The surface that the binder covered on its target, a transglycosylase SLT domain-containing protein from Pseudomonadota, was made of short stretches of helix and the loops beside them. It offered glycines, alanines, a methionine and leucines, with polar and charged side chains among them. The binder was a 68-residue minibinder of three helices. Every structure described here was a computed model, and every change in binding came from prediction rather than measurement.

Target sequence: MDCHSRTIGKYATAERRIPVTHDEIKKLVKDNNQSKDFSDEFVICLIWKESGFDPDVANSGSTATGLMQMTKGAVAMVNQCTPAGVHFEHSEMTDAVKNIQCGTLYLDIAKNKLGGVDLSFGTGKGYSKSIVACETCLKSDAAHPMVALHKIHK

Starting binder sequence: MSEEVEEMRKEVMELFQKLSDKSDSPEGEQILKRFAKGLLEVLKIKNEEDMMKQMKLLKEELEEELKR

A model of the two together, with the target as the first chain:
């Protein structure tokens, strides 16, 4: 099965630093994945789908921000479910560490409380299908991550 | 009824996401927080008929808020 390159966000510039490499994302996810239900590989693939590994992606018509494209609504949901002392501000979502921590908590909330990732995180039915394909490929061939990432397409 | 519940959830989540995208102020963020709490509380209701009744009310409240 052939992979296609994911379009990098329009904000990937030298001044903003280039999009983070796969190795850098892998380490960030390993260190910061808060999900009990979703693998590091799933999260890496989702980040590719959402932002192309660019922590600064923002949209003019949406509050979606950063690596996992966290919206104000998603952040609000996380804050409603986390214990006292764990709190995120949407303004922190350009910070890669905060974005991944908040976003991976949201993945578990979406799965376990909101009826699934496809409608809560994504754009509807089928949203996670390519992410799962990417995850499966990445787990089986870690030496060639771009093969897996190319499975992500709209 | 199960299909009806799934469709209502979809509609409510879509409205919540629209409200999220329009939330530009501290006041808007507080309103969004209240809807997030309300949605999570409604989804905990075990009786489907009661849950659907509360979900319809939440939908109406979201629609009214989006008109402002």
């Amino acid at each position: 099965m052939d992979c296609h390159s994911r379009t990098i966000g329009k904000y990937a510039t030298a001044e903003r630093r280039i999009p983070v490499t796969h190795d850098e994302i892998k380490k960030l996810v390993k260190d910061n994945n808060q999900s009990k239900d979703f693998s590091d590989e799933f999260v890496i693939c989702l980040i590719w789908k959402e932002s192309g590994f660019d922590p600064d992606v923002a949209n003019s018509g949406s509050t979606a921000t950063g690596l996992m494209q966290m919206t104000k609504g998603a952040v609000a949901m996380v804050n409603q479910c986390t214990p006292a002392g764990v709190h995120f501000e949407h303004s922190e979502m350009t910070d890669a560490v905060k974005n991944i921590q908040c976003g991976t908590l949201y993945l578990d909330i979406a799965k376990n409380k909101l009826g699934g990732v496809d409608l809560s995180f994504g754009t509807g039915k089928g949203y996670s299908k390519s992410i799962v394909a990417c995850e499966t490929c990445l787990k089986s061939d870690a030496a060639h991550p771009m093969v897996a990432l190319h499975k992500i397409h709209k | 009824m199960s299909e009806e519940v799934e469709e209502m959830r979809k509609e409510v989540m879509e409205l919540f996401q629209k409200l999220s995208d329009k939330s530009d102020s501290p006041e808007g963020e507080q309103i969004l927080k209240r809807f997030a709490k309300g949605l999570l509380e409604v989804l905990k209701i075990k009786n489907e008929e009661d849950m659907m009744k509360q979900m319809k009310l939440l939908k109406e409240e979201l629609e009214e808020e989006l008109k402002r």

In the starting model, the binder's first helix placed Lys10 against target Leu119 and Phe16 over target Gly73 and Met77, while its Ser20 and Asp21 made hydrogen bonds near the end of the helix. The second helix laid Leu32, Ala36, Leu39, Leu40 and Leu43 along the target from Lys72 to Leu114, and its Glu29 formed a salt bridge with target Lys72. This design served as the current lead until a mutant came out ahead of it, and each mutant was built on, and compared with, the lead of the moment.

The first mutant, E61D, was predicted to impair binding. Binder position 61 lay in the third helix, and neither glutamate nor aspartate made a lasting contact with the target, so the interface did not explain the result. Aspartate is generally less comfortable in a helix, which may have mattered. The starting design remained the lead.

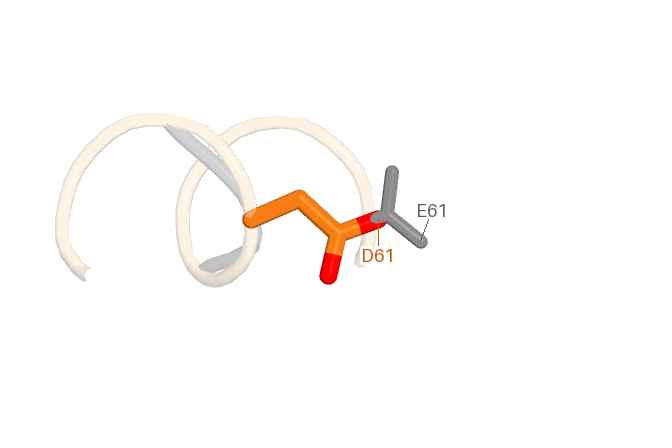
E61D is shown with the old side chain in gray and the new one in orange; target residues, blue in these close-ups, are too distant to appear here. Here and below, any dashes link polar atoms that lie close in one sampled model; a bond that most other predictions lack is treated as absent in the text.

With F16H and A36V together, predicted binding was much weaker. In the binder's first helix, Phe16 had covered target Gly73 and Met77, whereas histidine only grazed Met77. In the second helix, Val36 kept the alanine's contacts with target Ala76 and Met77 and also reached Gln80. Binder Asp21 lost its hydrogen bond to target Ser62, and binder Leu39 left Met77. A smaller, more polar ring on a nonpolar patch was a plausible cause, but the two substitutions could not be judged separately. Neither was kept.

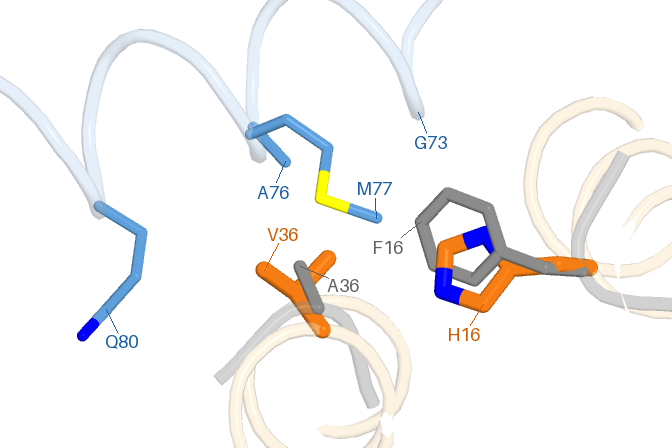
F16H and A36V are shown with target Gly73, Ala76, Met77 and Gln80.

Q17F came out ahead in the prediction. Gln17, in the binder's first helix, had merely brushed target Ser120, while the phenylalanine lay against target Gly73. Because glycine has no side chain, it leaves the backbone open for a neighbor to cover, and a nonpolar group probably did that better than an amide. This mutant became the current lead.

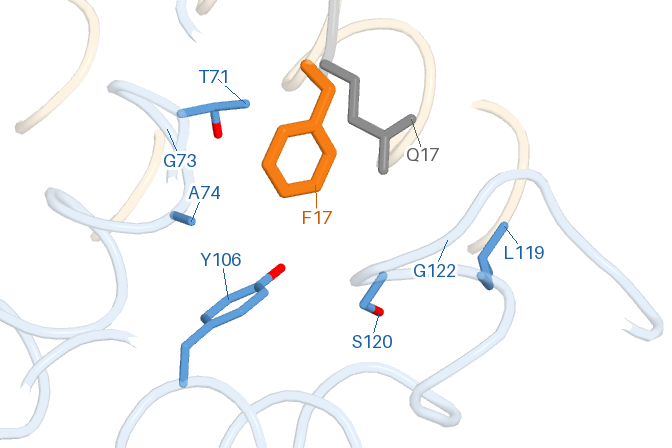
Q17F is shown among target residues including Thr71, Gly73, Ala74 and Ser120.

L32F had a strongly negative predicted effect. Leu32, in the binder's second helix, had rested on target Lys72 and Gly73. The mutant could not be placed on the target with confidence, so there were no trustworthy new contacts to read. The larger, more rigid ring may not have fitted where the leucine did. The lead kept Leu32.

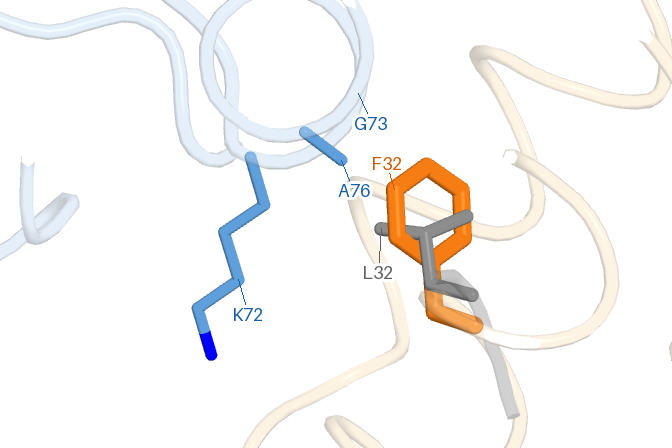
L32F is shown with target Lys72, Gly73 and Ala76.

The charge reversal E29K came out far behind in the prediction. Glu29, in the binder's second helix, had lain against target Lys72 and formed a salt bridge with it, although it was also near the like-charged target Glu89. Lysine lost the bridge and made only glancing contact with Glu89. Binder Asp24 took over the pairing with Lys72, and the neighborhood shifted, with binder Leu32 leaving target Gly73 and binder Ala36 leaving target Ala76. A positive charge beside Lys72 may have unsettled this end of the interface, and the substitution was dropped.

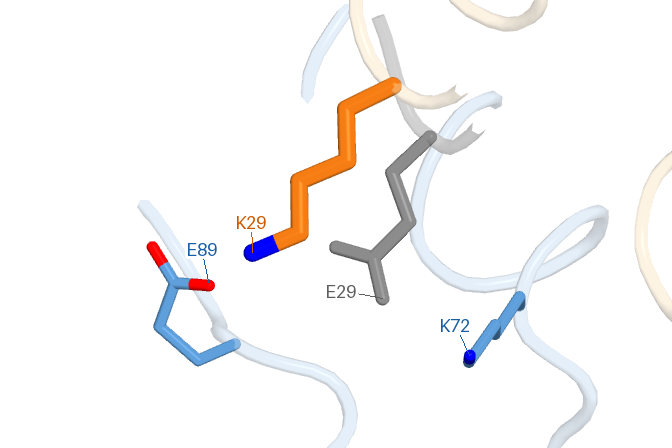
E29K is shown with target Lys72 and Glu89.

Combining K10F, A36I and L43M was predicted to improve binding. In the binder's first helix, Phe10 kept the lysine's contact with target Leu119 and extended over the loop residues Thr123 and Gly124. In the second helix, Ile36 added target Gln80 to the alanine's Ala76 and Met77, and Met43 stayed on target Leu114. The backbone of binder Lys33 also gained a hydrogen bond to Gln80.

Broader nonpolar contact was a reasonable explanation, though no single substitution could take the credit. Binder Glu29 lost its salt bridge to target Lys72 here too, which suggested that the harm predicted for E29K involved more than the missing bridge. All three substitutions passed into the new lead.

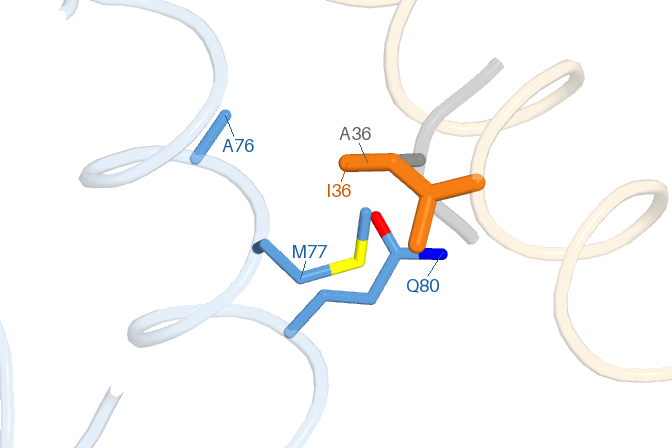
A36I is shown with target Ala76, Met77 and Gln80.

Another charge reversal, E3K, left predicted binding about the same. Near the start of the binder's first helix, Glu3 had only skimmed target Lys125, and the lysine made no persistent contact. Such a marginal encounter between opposite charges apparently contributed little. The lead was unchanged.

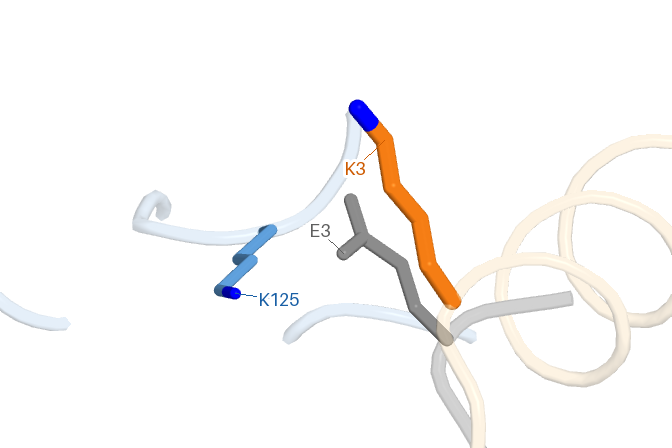
E3K is shown with target Lys125.

The predicted effect of the reversion F17Q was negative. In the current lead, binder Phe17 covered target Gly73 and Ala74, and glutamine gave up both for a hydrogen bond to target Thr71. A polar group must shed water to make such a bond, so its net gain can be smaller than that from burying a nonpolar surface. The result agreed with Q17F, now in a different background, and Phe17 stayed.

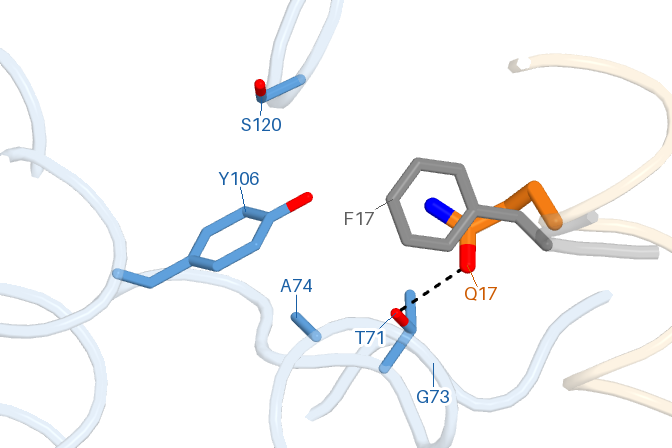
F17Q is shown with target Thr71, Gly73, Ala74, Tyr106 and Ser120.

F10H was predicted to be harmless, though no help either. Binder Phe10 had spread across target Leu119, Thr123 and Gly124. Histidine remained on Leu119 and hydrogen-bonded to the backbone of Thr123. With loop backbone exposed, this spot seemed able to accept polar contact in exchange for some nonpolar cover. The lead retained Phe10.

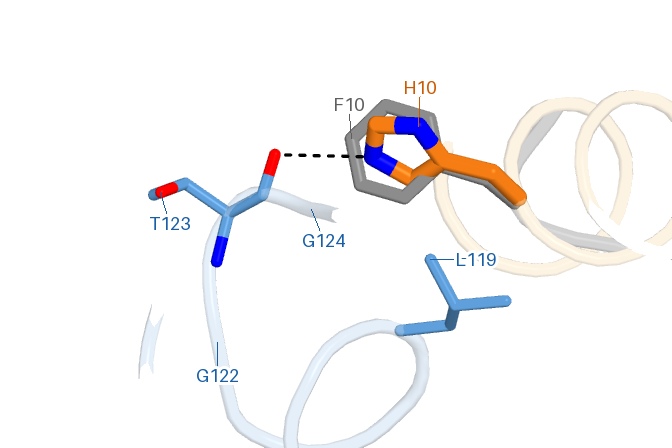
F10H is shown with target Leu119, Gly122, Thr123 and Gly124.

The mutant carrying F17H and E49A came out behind in the prediction. Binder His17 exchanged the phenylalanine's contacts with target Gly73 and Ala74 for hydrogen bonds to Thr71 and the backbone of Ser120. Binder position 49, in the third helix, had no stable contact with the target before or after. The resemblance to F17Q pointed toward position 17, but E61D had shown that a distant substitution could also matter. Both were discarded.

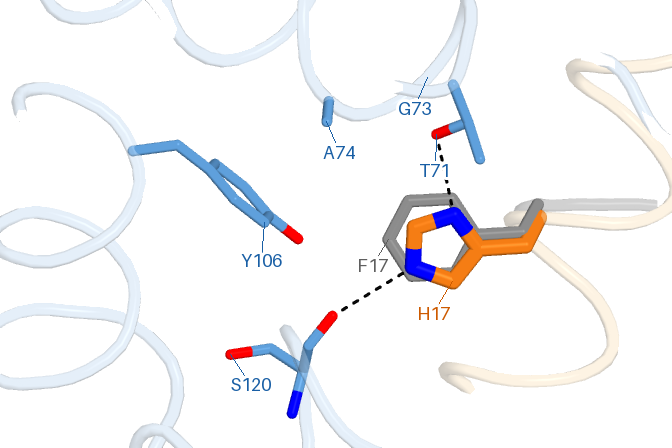
F17H is shown with target Thr71, Gly73, Ala74, Tyr106 and Ser120.

R9E made little difference to predicted binding. Arg9, in the binder's first helix, had just reached target Gly115, whereas glutamate leaned on target Leu119. Nearby, binder Phe10 gained contact with target Asp118 and binder Phe17 lost target Ala74. These rearrangements may have balanced out, and the position showed no clear preference for either charge. The substitution was not carried forward.

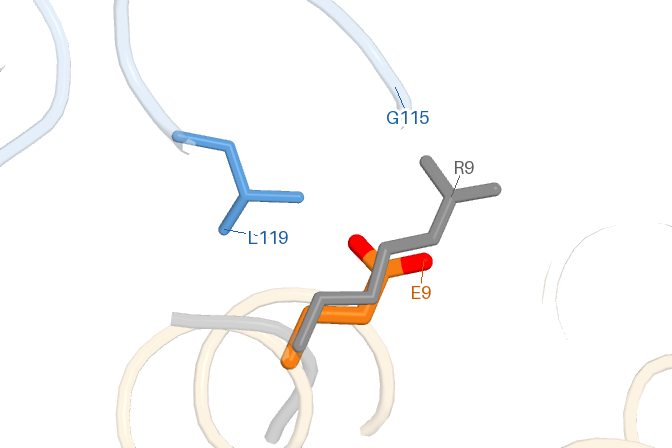
R9E is shown with target Gly115 and Leu119.

For L19V, the prediction was likewise neutral. Although binder position 19 belonged to the first helix, neither leucine nor valine engaged the target consistently. Binder Leu39 gained target Leu114 and binder Phe17 lost target Ala74, as they had with R9E, a reminder that contacts could come and go without altering the outcome. The lead stood.

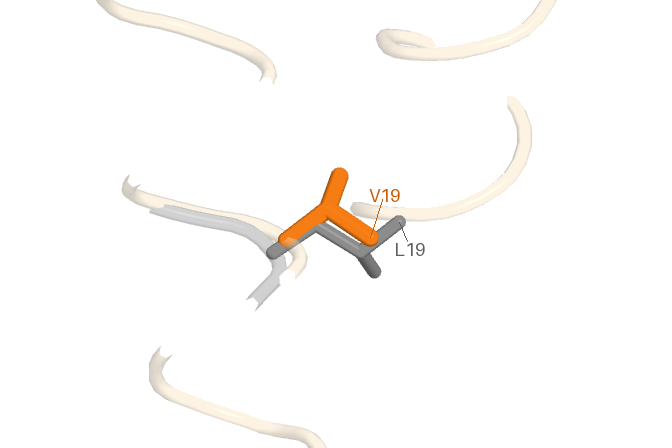
L19V is shown with no target residue near enough to be drawn.

S20H together with K37E was predicted to be very harmful. Ser20, late in the binder's first helix, had sat against target Lys72 and hydrogen-bonded to the backbone of Gly73. Histidine touched both residues but lacked that bond, and the backbone of binder Ser23 lost its own hydrogen bond to Lys72. Position 37, in the binder's second helix, only grazed target Gln80 as either lysine or glutamate. Crowding by the histidine was a likely reading, although the charge reversal could not be excluded. Neither substitution was adopted.

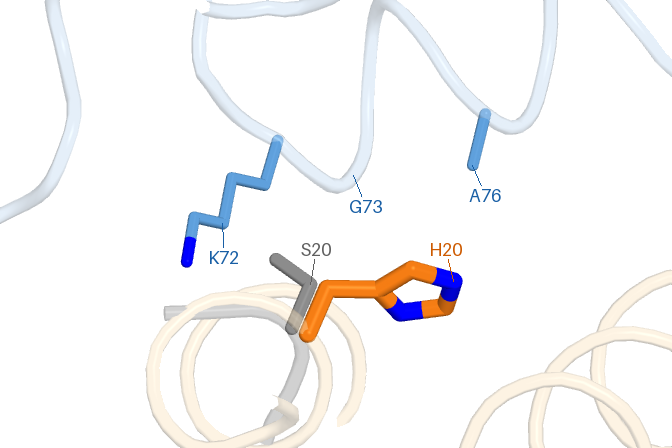
S20H is shown with target Lys72, Gly73 and Ala76.

With S20G and M43F, predicted binding was stronger. Binder Gly20 also gave up the serine's hydrogen bond and made only faint contact with target Lys72 and Gly73. Binder Phe43 took the methionine's place on target Leu114, and binder Phe17 gained contact with target Ser120. The serine's bond was therefore dispensable in this setting, which fitted the idea that bulk had been the trouble with histidine. The gain could have come from extra room at position 20, from the ring on Leu114, or from both. This mutant became the current lead.

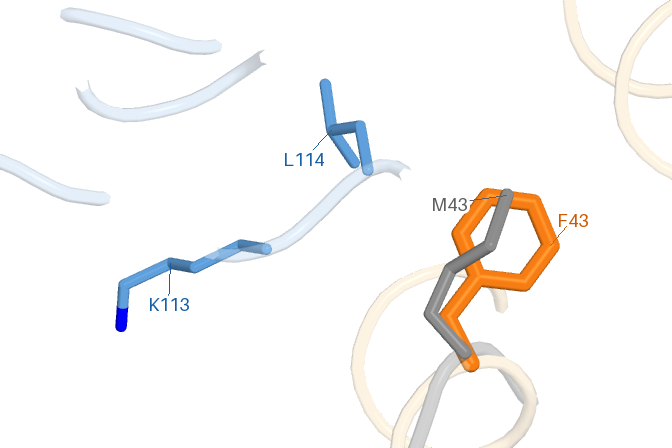
M43F is shown with target Lys113 and Leu114.

F17V came out about level with the lead in the prediction. Binder Phe17 had been touching target Gly73, Ala74 and Ser120, while the smaller valine settled against target Thr71. Set beside the glutamine results, this suggested that nonpolar character mattered more here than an aromatic ring, although the background had since changed. Phe17 was retained.

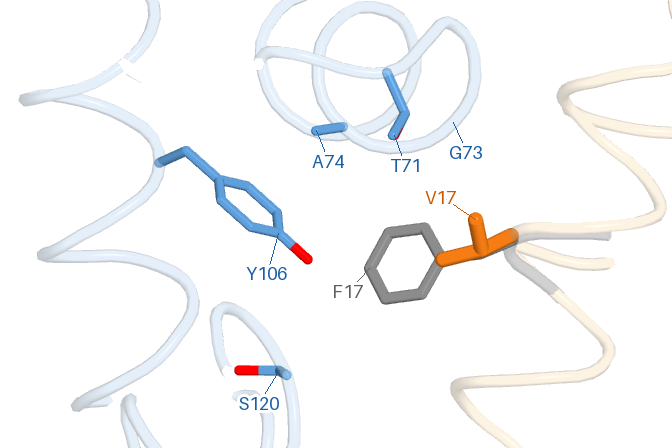
F17V is shown with target Thr71, Gly73, Ala74, Tyr106 and Ser120.

The pair F16H and D21T was predicted to impair binding severely. Binder His16 stayed on target Met77 but no longer covered Gly73. Binder Asp21 had nestled against target Ser62 and Thr63, hydrogen-bonding to both the backbone and the side chain of Thr63, whereas threonine hardly reached that residue. A carboxylate is well suited to accepting such bonds from a loop, so either substitution could have been costly. F16H had now appeared in two mutants with much weaker predicted binding, but never alone. The lead kept Phe16 and Asp21.

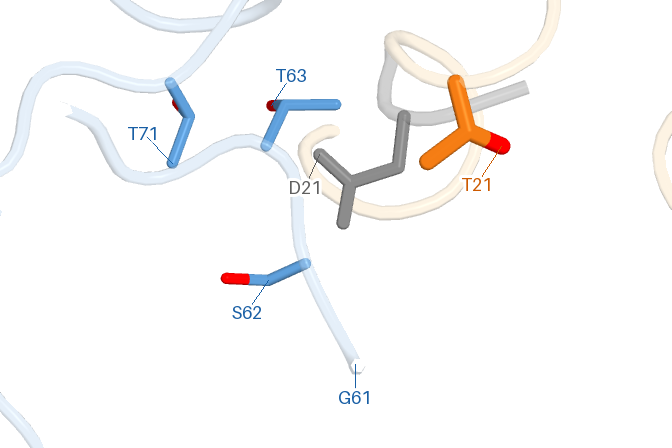
D21T is shown with target Gly61, Ser62, Thr63 and Thr71.

R9M, F10R and F17H, all in the binder's first helix, together had no appreciable predicted effect. Met9 lay on target Leu119 where the arginine had met Gly115, and Arg10 kept Thr123 and Gly124 but left Leu119. His17 lost target Gly73, kept Ala74, and hydrogen-bonded to Thr71, Tyr106 and the backbone of Ser120. Its fuller set of polar partners may have made histidine more acceptable than before, or the other substitutions may have offset a cost. Either way, a polar residue at position 17 was not always a liability. The lead did not change.

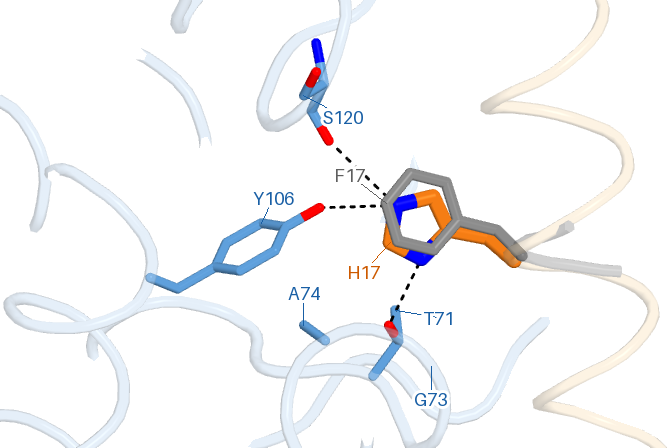
F17H is shown with target Thr71, Gly73, Ala74, Tyr106 and Ser120.

Predicted binding was essentially unaltered by F16Y. Binder Tyr16 preserved the phenylalanine's contacts with target Gly73 and Met77 and added a hydrogen bond to the backbone of Gly73. Unlike histidine, it kept the full six-membered ring over the patch, which probably mattered more than the extra bond. Phe16 remained in the lead.

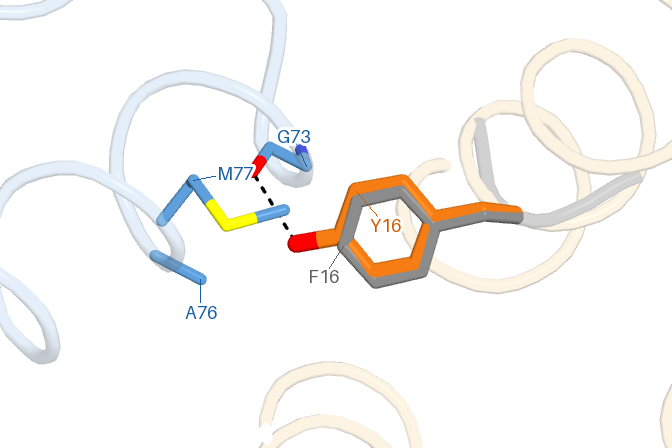
F16Y is shown with target Gly73, Ala76 and Met77.

E3W and E14Q, taken together, were neutral in the prediction. In the binder's first helix, neither glutamate had a lasting contact with the target. Trp3 found none either, and Gln14 only brushed target Leu119 and Gly122. Even a large hydrophobic side chain apparently offered nothing without a surface to rest on, and neither substitution was kept.

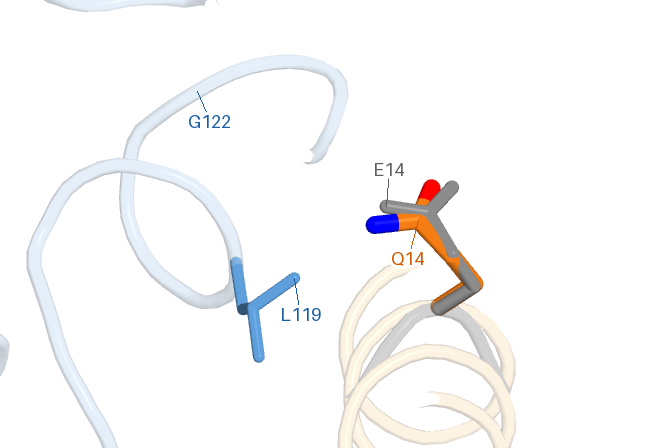
E14Q is shown with target Leu119 and Gly122.

The best design overall was thus the lead established by S20G and M43F. It differed from the start by K10F, Q17F, S20G, A36I and L43F, its predicted binding was much stronger, and its interface was modelled with confidence.

Final binder sequence: MSEEVEEMRFEVMELFFKLGDKSDSPEGEQILKRFIKGLLEVFKIKNEEDMMKQMKLLKEELEEELKR

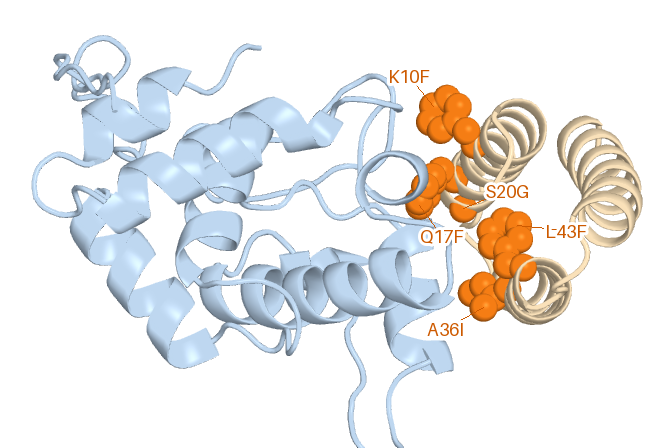
The whole final complex is shown with the target in pale blue, the binder in pale orange and the side chains that differ from the start as orange spheres.

Taken together, the predictions favored nonpolar cover of the target's Gly73, Ala74, Ala76 and Met77. On the binder's first helix, that meant phenylalanine or tyrosine at position 16 and phenylalanine at 17, where valine also served. On the second helix, the best design used Leu32 and Ile36 on this patch, Leu40 against target Cys81 and Lys113, and Phe43 on target Leu114, although Ile36 and Phe43 were never tested alone. Binder position 10, facing target Leu119 and the adjoining loop, accepted either phenylalanine or histidine.

The favored designs also had a small residue at binder position 20 and kept Asp21 hydrogen-bonded to target Thr63, with backbone bonds from binder Ser23 and Lys33 to target Lys72 and Gln80 in the final model. Binder positions 3, 9, 14 and 19 tolerated the substitutions tried. The predictions argued against phenylalanine at 32, lysine at 29, glutamine at 17 and aspartate at the distant position 61, and, less certainly because they came in pairs, against histidine at 16 or 20 and threonine at 21. Extra hydrogen bonds did not by themselves improve predicted binding, and the more dependable route was a nonpolar side chain that fitted the space available.